# Reading mutations in a nanobody against a thioredoxin-like protein

The target is a thioredoxin-like protein: MSSEKIVFFDLPSKEPCVAWSLNPWKTRLLLNYKGLDYETKWIEYPDIKPTLQPHIEPNDTRWPYTIPAIKFPDGTWSQESRRIADLIEKRYPEPSAHLDSPYQSRIEEVVPRAFRPLMAIGLNQIPKRLLNPASVEYWMKDRTDIVGCDLAEHEAKNGGEAAFAAAAPALQEVTAMLKENPDGPFFSGKEVSYADFVWISTLYFFKRIGDDMYEGALNASGDRTVHEIILKAAEPWLKRGDR

The starting nanobody is: EVQLVESGGGVVQPGGSLRLSCAASGFTFSDYAMYWYRQAAGIERELIASINMTGSTDYVDSVKGRFTISRDNSENTMYLQMNSLRAEDTGLYYCAKDEDSLLLFFVRRLRDILVWGQGTLVTVSS

Structure prediction before any mutation:
């Protein structure tokens, strides 16, 4: 009983396998921040539904079964990153992730506005750069269905410099948010919160896609240094992405 | 103005069939994924079927094999063919469209970003 670990279900990458996906990194950062004892169970996209369906009620979304998902030592299962965050904070309140930060709603509103235009690049490049063969077919079918056209055509039309230009206003908003409390690297200054994990996960997701994505986003941000500073500050929690 | 108008609901015996329609206007129908939801009395709406812009479909397990979603982009209309109806299929059936498919990566509930029709009542009773 006391030796049972949290089981964290995450999406693998090609070798060397390191966590890469935006929403699971929010949960991984929280687990690492709280120093919780967990093991990672890597799940390829086609295996998500058969793994979760026997244990978890479906989400009211296009994807009823999603990663991140978690199994607690008492046998409770959960999915969806914010629901998981609420459960982790309740069960393991120290150190607090300050889920009530005034920056939480602000960053959650901004991130999709940066994400959306950059996924003109990301949707086509992720299967090529990051996914094992077992997940490539699933990704190509599902993401083509979402955008309504071939992913390479979508990138050719909407990617490149145009994607970064379209993301720039949202990226610059985050730059301004990080500058509001300059006495530390986080949105609230010295004190980290789950809102910071949302942004750190987004930056690391860009970095995992590739240097072109990461550098392009930072160049469009208006001031790369505040983003580099928050990532540097997050290094203790980012260093465990492989187990 | 976006409008979604459901029709085809009614009273049917168990084991029977109904075909629902959703007439869409005010947007480029072929550019959006479309959804059917249902709502039984005292319960939140539940997603039952989806169809994307390329015609690919998905279903919840409780209706799979019995219901078929389809779309006719030339008529701006989505359909739900319901066969082998059961008493538990009784409810208000809504069609819906999304605002932005890429927002799906960030929402907790799909219903929070959907544009809804007014619903059509299906009653399965002897």
């Amino acid at each position: 009983m006391s030796s049972e670990k949290i089981v964290f279900f995450d999406l693998p990458s090609k070798e060397p396998c390191v966590a890469w996906s935006l929403n699971p990194w929010k949960t991984r950062l929280l687990l690492n921040y709280k120093g919780l004892d967990y093991e990672t169970k890597w799940i390829e996209y086609p295996d998500i539904k058969p793994t979760l369906q026997p244990h978890i009620e479906p989400n009211d979304t296009r994807w009823p079964y999603t990663i991140p998902a978690i199994k607690f030592p008492d046998g409770t299962w959960s999915q969806e990153s914010r629901r998981i965050a609420d459960l982790i904070e309740k069960r393991y309140p120290e150190p607090s992730a300050h889920l009530d930060s005034p920056y939480q709603s602000r960053i959650e509103e901004v991130v999709p506005r940066a994400f959306r235009p950059l996924m003109a690049i990301g949707l086509n490049q992720i299967p090529k750069r990051l996914l094992n063969p077992a997940s490539v077919e699933y990704w190509m079918k599902d993401r083509t269905d979402i955008v309504g056209c071939d992913l390479a055509e979508h990138e050719a039309k909407n990617g490149g410099e145009a994607a970064f230009a379209a993301a720039a206003p949202a990226l610059q908003e985050v730059t301004a948010m990080l500058k509001e409390n300059p006495d530390g690297p986080f949105f609230s200054g010295k004190e980290v919160s789950y809102a910071d994990f949302v942004w750190i996960s987004t930056l690391y997701f860009f970095k995992r896609i590739g240097d072109d994505m990461y550098e392009g986003a930072l160049n469009a941000s208006g001031d790369r240094t505040v983003h580099e500073i928050i990532l540097k500050a997050a290094e203790p929690w980012l260093k465990r992405g492989d187990r | 103005e976006v409008q979604l108008v459901e029709s085809g609901g009614g009273v049917v015996q168990p084991g029977g069939s109904l075909r629902l329609s959703c007439a869409a206007s005010g947007f480029t129908f072929s550019d959006y994924a479309m959804y059917w939801y249902r709502q039984a009395a005292g319960i939140e709406r539940e997603l039952i079927a989806s169809i994307n812009m390329t015609g690919s479909t998905d279903y919840v397990d409780s209706v799979k094999g019995r219901f078929t979603i389809s779309r006719d982009n030339s008529e701006n209309t989505m359909y739900l063919q319901m066969n082998s109806l059961r008493a538990e299929d009784t409810g208000l059936y809504y069609c819906a469209k999304d605002e932005d498919s890429l927002l799906l990566f960030f929402v907790r509930r799909l219903r929070d970003i959907l544009v809804w029709g007014q619903g059509t009542l299906v009653t399965v009773s002897s």

All structures and outcomes described here are computed predictions, and none has been checked in the laboratory.

## Mutant 1: F105L

F105L, in the nanobody's CDR3, is predicted to be damaging. Phe105 rests against the target's Trp63, Phe115, Arg143 and Ile146, while its backbone hydrogen-bonds to the target's Asn23. With leucine, the complex cannot be modelled reliably. The smaller side chain probably cannot fill the space that the aromatic ring occupies. The starting design remains the current lead.

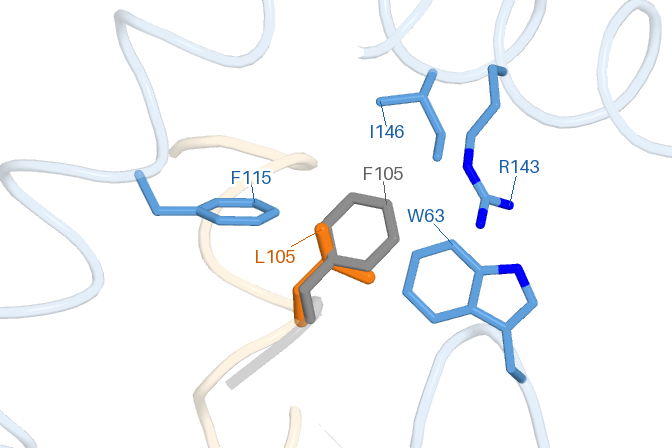
F105L is shown with the old side chain in gray, the new one in orange, and the target's Trp63, Phe115, Arg143 and Ile146 in blue. These views use one predicted model apiece and draw its polar contacts as dashes; the discussion ignores those that don't recur across predictions.

## Mutant 2: R109T

The CDR3 mutation R109T is predicted to be harmful. Arg109 only grazes the target's loop residues Asp60 and Thr61, yet the threonine mutant has no dependable placement on the target. Such faint contacts do not explain the result.

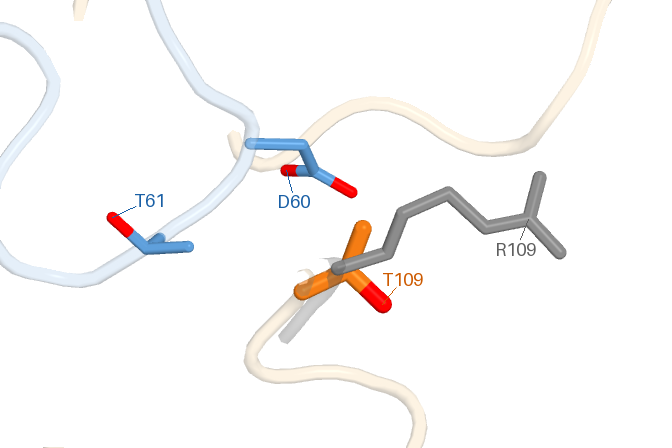
R109T is shown beside the target's Asp60 and Thr61.

## Mutant 3: D100I and F105L

Combining D100I and F105L in CDR3 is predicted to be damaging. In the current lead, Asp100 forms a salt bridge with the target's helical Arg116, which isoleucine cannot do. The mutant also gives up the ring of Phe105, and its binding geometry is uncertain. Because F105L is unfavorable alone, the share due to D100I is unknown.

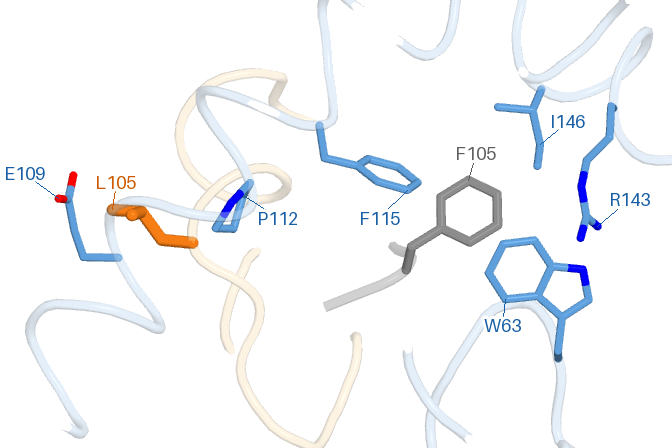
F105L, with the mutant laid onto the earlier design's pose, is shown among the target's Trp63, Glu109, Pro112, Phe115, Arg143 and Ile146.

## Mutant 4: F29L and N52L

Together, F29L in CDR1 and N52L in CDR2 are predicted to be advantageous. Position 29 makes no lasting contact with the target before or after. Asn52 lies against the target's Asp145 and hydrogen-bonds to it. Leu52 gives up that bond, but still touches Asp145 and also reaches the target's Arg62.

Broader packing may outweigh the lost hydrogen bond, although this mutant cannot separate the two mutations. Both are carried into the current lead.

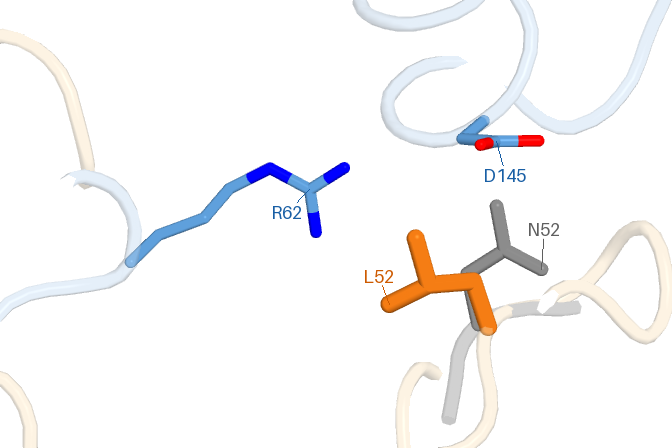
N52L is shown with the target's Arg62 and Asp145.

## Mutant 5: R111N

Introducing R111N into CDR3 is predicted to be harmful. Arg111 lies along the target's Asp60 and forms a salt bridge with it, whereas the mutant yields no trustworthy model of the complex. Asparagine may fail to offer that acidic residue a useful contact in return, so Arg111 stays.

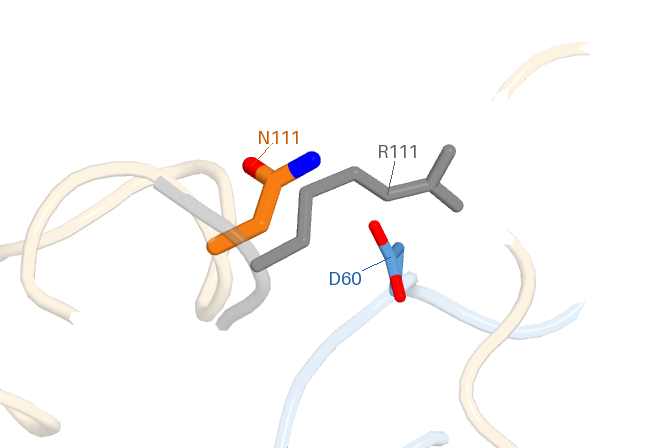
R111N is shown next to the target's Asp60.

## Mutant 6: A33I

A33I, in CDR1, is predicted to be helpful. Ala33 has no consistent contact with the target, but the larger isoleucine reaches Ile146 on a target helix. A hydrogen bond also appears between the backbones of the nanobody's Met53 and the target's Asp145. The added hydrophobic contact plausibly helps seat the neighboring CDR2 against this helix. Ile33 joins Leu29 and Leu52 in the current lead.

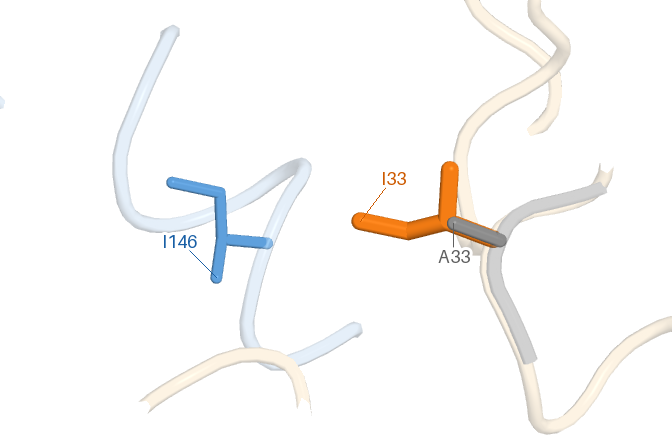
A33I is shown with the target's Ile146.

## Mutant 7: L52N

Restoring the original CDR2 residue with L52N is predicted to be highly damaging. Leu52 sits against the target's Arg62 and Asp145, and with asparagine no convincing bound arrangement emerges. Since position 52 changes alone here, the comparison supports leucine in its own right, at least alongside Leu29 and Ile33. Even charged residues have carbon-rich stretches, which a nonpolar neighbor may cover to good effect.

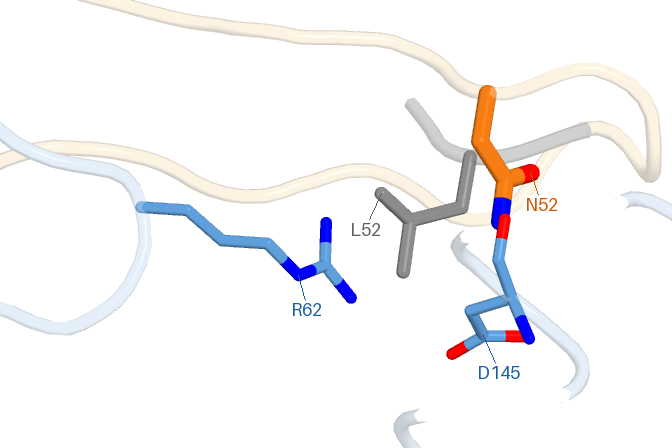
L52N is shown beside the target's Arg62 and Asp145.

## Mutant 8: L102I and R111E

The CDR3 pair L102I and R111E is predicted to be very harmful. Ile102 keeps leucine's contact with the target's Arg116 and adds its neighbor Phe115, while the nanobody's Leu103 gains contact with the target's Pro112. Glu111, however, puts a negative charge near the target's Asp60, where arginine makes a salt bridge and a backbone hydrogen bond.

CDR2 also loses contacts, as Met53 and Ser56 give up hydrogen bonds to the target's Asp145 and Lys141, and Thr54 leaves the target's Thr144. Charge repulsion is a likely cause of the outcome, but neither mutation is tested alone, and neither is kept.

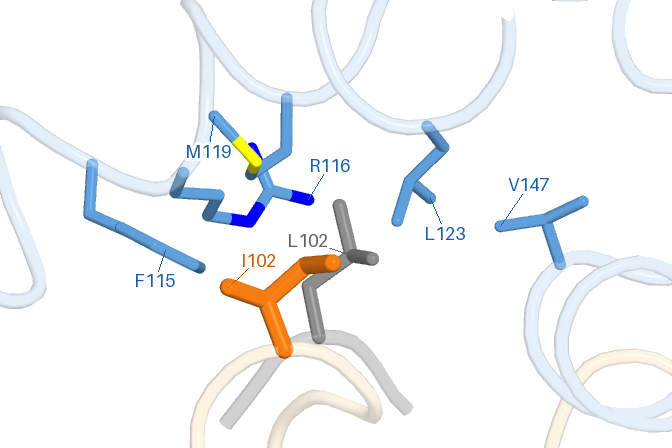
L102I is shown with the target's Phe115, Arg116, Met119, Leu123 and Val147.

## Mutant 9: S101M

S101M, also in CDR3, is predicted to be severely damaging. Ser101 nestles against the target's Ile146 and hydrogen-bonds to its backbone. The methionine mutant cannot be placed with any certainty. Its side chain lacks the hydroxyl and is probably too long for a site so close to the target's main chain.

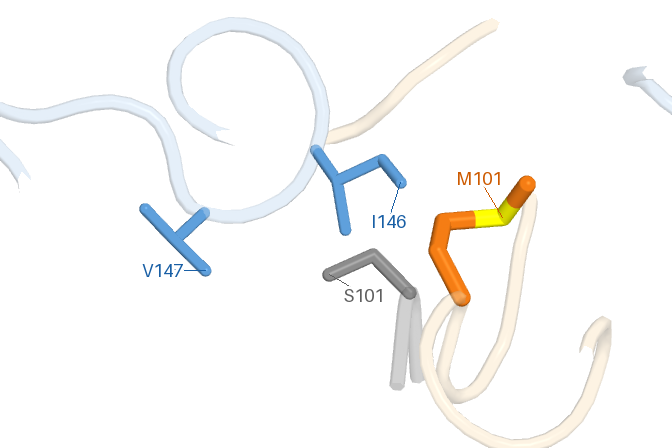
S101M is shown near the target's Ile146 and Val147.

## Mutant 10: L104M and R108D

Making L104M and R108D together in CDR3 is predicted to be strongly harmful. Met104 touches the target's Arg62 and Trp63, as leucine does. Arg108 contacts the target's Glu80 and Arg82 and forms a salt bridge with Glu80, despite lying near the target's positive Arg83. Asp108 loses these contacts and brings its own negative charge close to Glu80.

The nanobody's Met53 and Ser56 again lose their hydrogen bonds to the target's Asp145 and Lys141. The charge reversal seems the likelier cause, though a cost from methionine cannot be excluded.

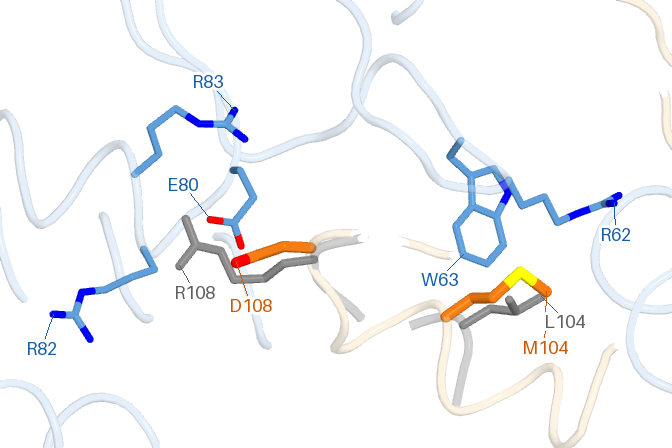
R108D and L104M are shown with the target's Arg62, Trp63, Glu80, Arg82 and Arg83.

## Mutant 11: L104K

On its own, the CDR3 mutation L104K is predicted to be very damaging. Leu104 offers a nonpolar surface to the target's loop residues Arg62 and Trp63. Lysine would bring a positive charge next to that arginine, which may explain the result, although there is no reliable structure of the mutant to inspect.

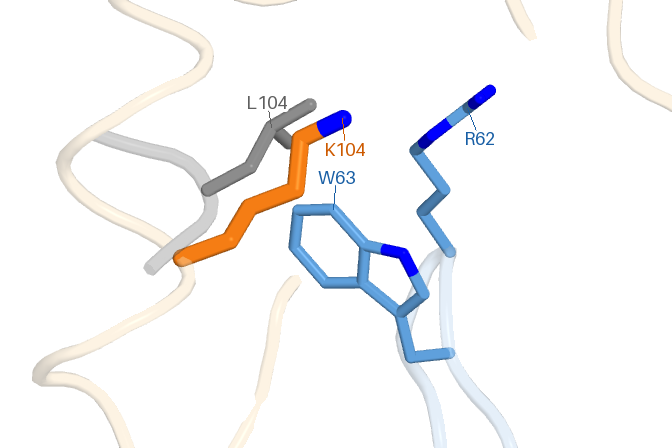
L104K is shown beside the target's Arg62 and Trp63.

## Mutant 12: R111N

R111N, repeated now that the current lead carries Ile33, is again predicted to be harmful. Here Arg111 holds the target's Asp60 through packing, a salt bridge and a backbone hydrogen bond, while Asn111 hardly reaches it. Losing hold of this target loop is the probable cost.

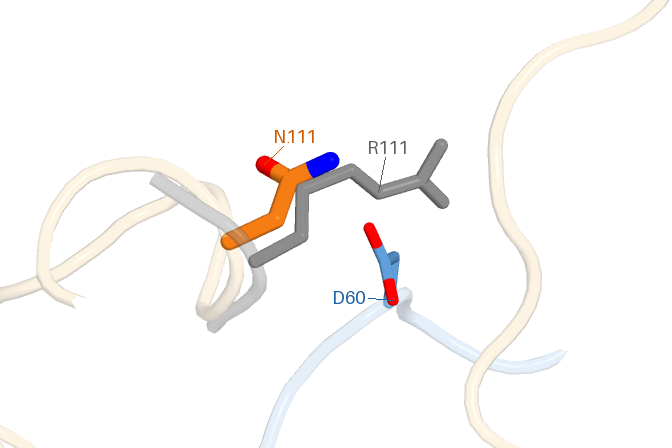
R111N is shown with the target's Asp60.

## Mutant 13: I113Y

Near the end of CDR3, I113Y is predicted to be highly advantageous. Neither isoleucine nor tyrosine makes a sustained contact with the target, and the differences appear elsewhere. The nanobody's framework residue Tyr37 now leans on the target's Asp60, and its Leu103 meets the target's Pro112 and Arg116. Its Met53 loses contact with the target's Ile146.

Tyrosine may act indirectly by supporting the shape of CDR3, though the contacts do not establish a mechanism. The current lead takes on Tyr113.

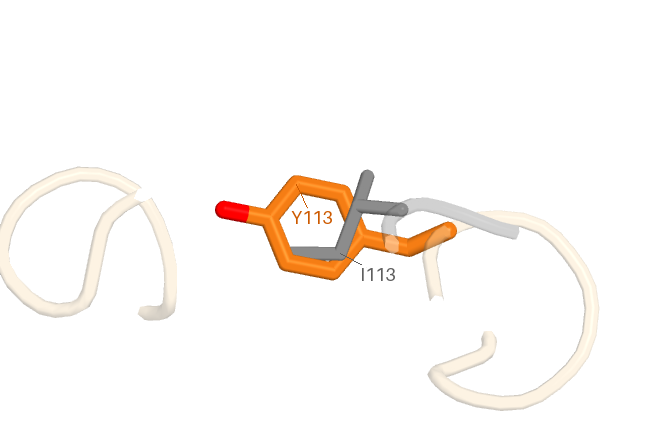
I113Y is shown with no target residue close enough to be drawn.

## Mutant 14: T54N

In CDR2, T54N is predicted to be severely harmful. Thr54 fits against the target's Thr144, Asp145 and Gly148, where a helix gives way to a loop, and hydrogen-bonds to Asp145. Asn54 keeps a hydrogen bond to Asp145 but loses the packing.

The nanobody's Ile33 also parts from the target's Ile146, and its Met53 and Ser56 lose their bonds to the target's Asp145 and Lys141. Threonine's compact, branched shape appears to matter beyond its ability to hydrogen-bond.

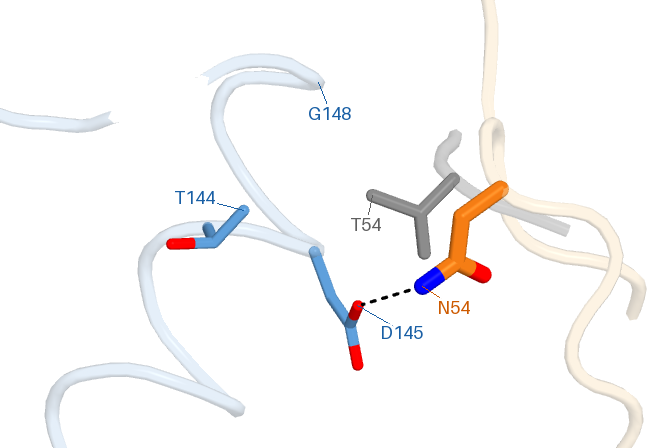
T54N is shown with the target's Thr144, Asp145 and Gly148.

## Mutant 15: T54H

At the same position, T54H is predicted to be strongly damaging. His54 touches the target's Asp145 and Gly148 and hydrogen-bonds to the Asp145 backbone, but lacks threonine's contact with Thr144. The nanobody's Met53 loses its backbone bond to the target's Asp145, and its Ser56 loses bonds to the target's Lys141 and Asp145. The bulky ring may make its own contacts at the expense of the rest of CDR2.

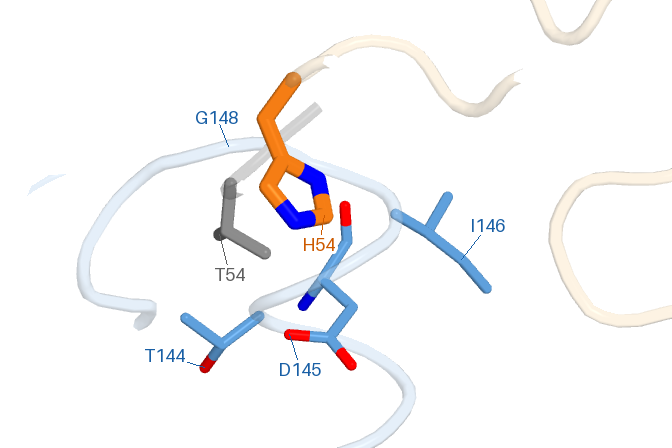
T54H is shown among the target's Thr144, Asp145, Ile146 and Gly148.

## Mutant 16: R111S

The CDR3 mutation R111S is predicted to be tolerated, with essentially no change. Serine loses the salt bridge to the target's Asp60, but keeps the backbone hydrogen bond and adds one from its side chain. Nearby in the nanobody, Arg109 gains contact with that aspartate and Leu110 loses a backbone hydrogen bond to it.

A positive charge at position 111 thus seems dispensable if Asp60 is engaged in another way. With no gain, the current lead keeps Arg111.

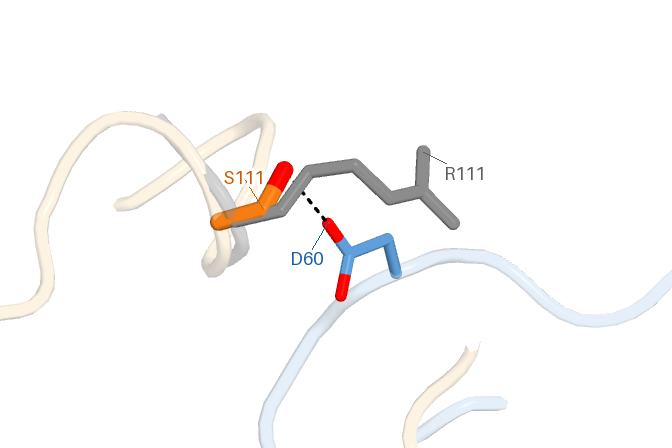
R111S is shown next to the target's Asp60.

## Mutant 17: L102W

Placing tryptophan in CDR3 through L102W is predicted to be very harmful. Leu102 contacts the target's Arg116, and Trp102 extends to the target's Met119, Leu123 and Val147 as well. However, the nanobody's Met53, Ser101 and Leu103 lose their packing against the target's Val147, Ile146 and Pro112, respectively. The large ring probably displaces its neighbors, so more contact at one position need not improve the whole interface.

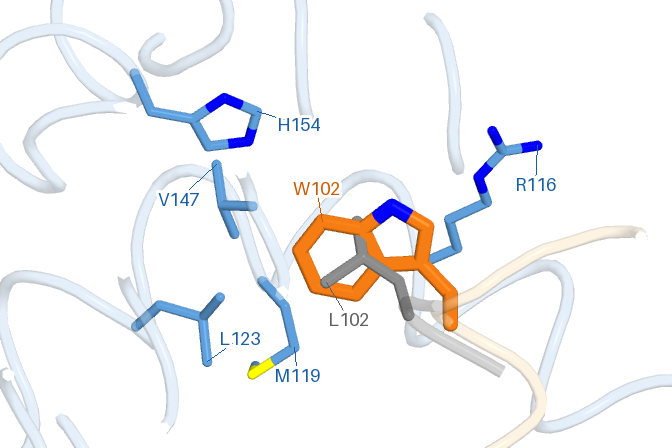
L102W is shown with the target's Arg116, Met119, Leu123, Val147 and His154.

## The final design and what the target favors

The best design overall is mutant 13, which carries F29L, A33I, N52L and I113Y. Together these are predicted to be highly advantageous over the start, and the interface is modelled with confidence.

Its sequence is: EVQLVESGGGVVQPGGSLRLSCAASGFTLSDYIMYWYRQAAGIERELIASILMTGSTDYVDSVKGRFTISRDNSENTMYLQMNSLRAEDTGLYYCAKDEDSLLLFFVRRLRDYLVWGQGTLVTVSS

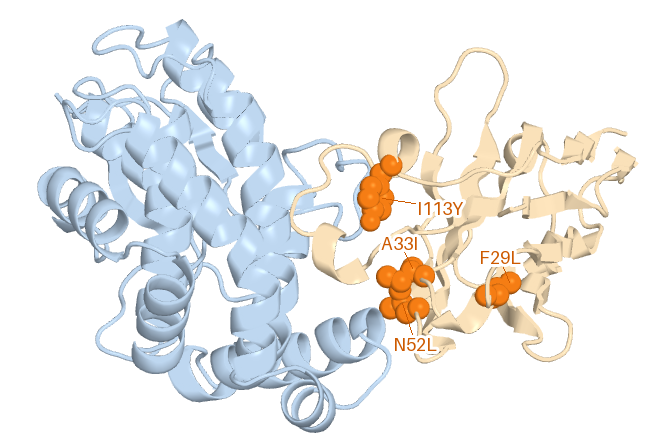
The whole final complex is shown with the target in pale blue, the nanobody in pale orange, and the side chains that differ from the start as orange spheres.

The predictions favor a hydrophobic core in CDR3. Leu104 covers the target's Arg62 and Trp63, and the aromatic Phe105 sits among the target's Trp63, Phe115, Arg143 and Ile146. The nanobody's Leu103 and Phe106, which are not varied here, extend this surface around the target's Pro112. Away from the interface, tyrosine is preferred to isoleucine at nanobody position 113.

Around this core, the favored design matches the target's charges, pairing its own Asp58, Asp100 and Arg108 with the target's Arg62, Arg116 and Glu80, respectively. The target's Asp60 is held by the nanobody's Tyr37, the backbone of Leu110, and either arginine or serine at position 111.

Along the target helix bearing Asp145 and Ile146, the predictions favor a close fit. This comes from aliphatic side chains at nanobody positions 33 and 52, small hydroxyl-bearing ones at 54 and 101, and hydrogen bonds from Ser56 and the Met53 backbone.

The predictions argue against leucine at nanobody position 105, lysine at 104, threonine at 109, asparagine at 52 or 111, and added bulk at 54, 101 or 102. Acidic side chains facing the target's Asp60 or Glu80 also look best avoided, although that evidence comes only from paired mutations.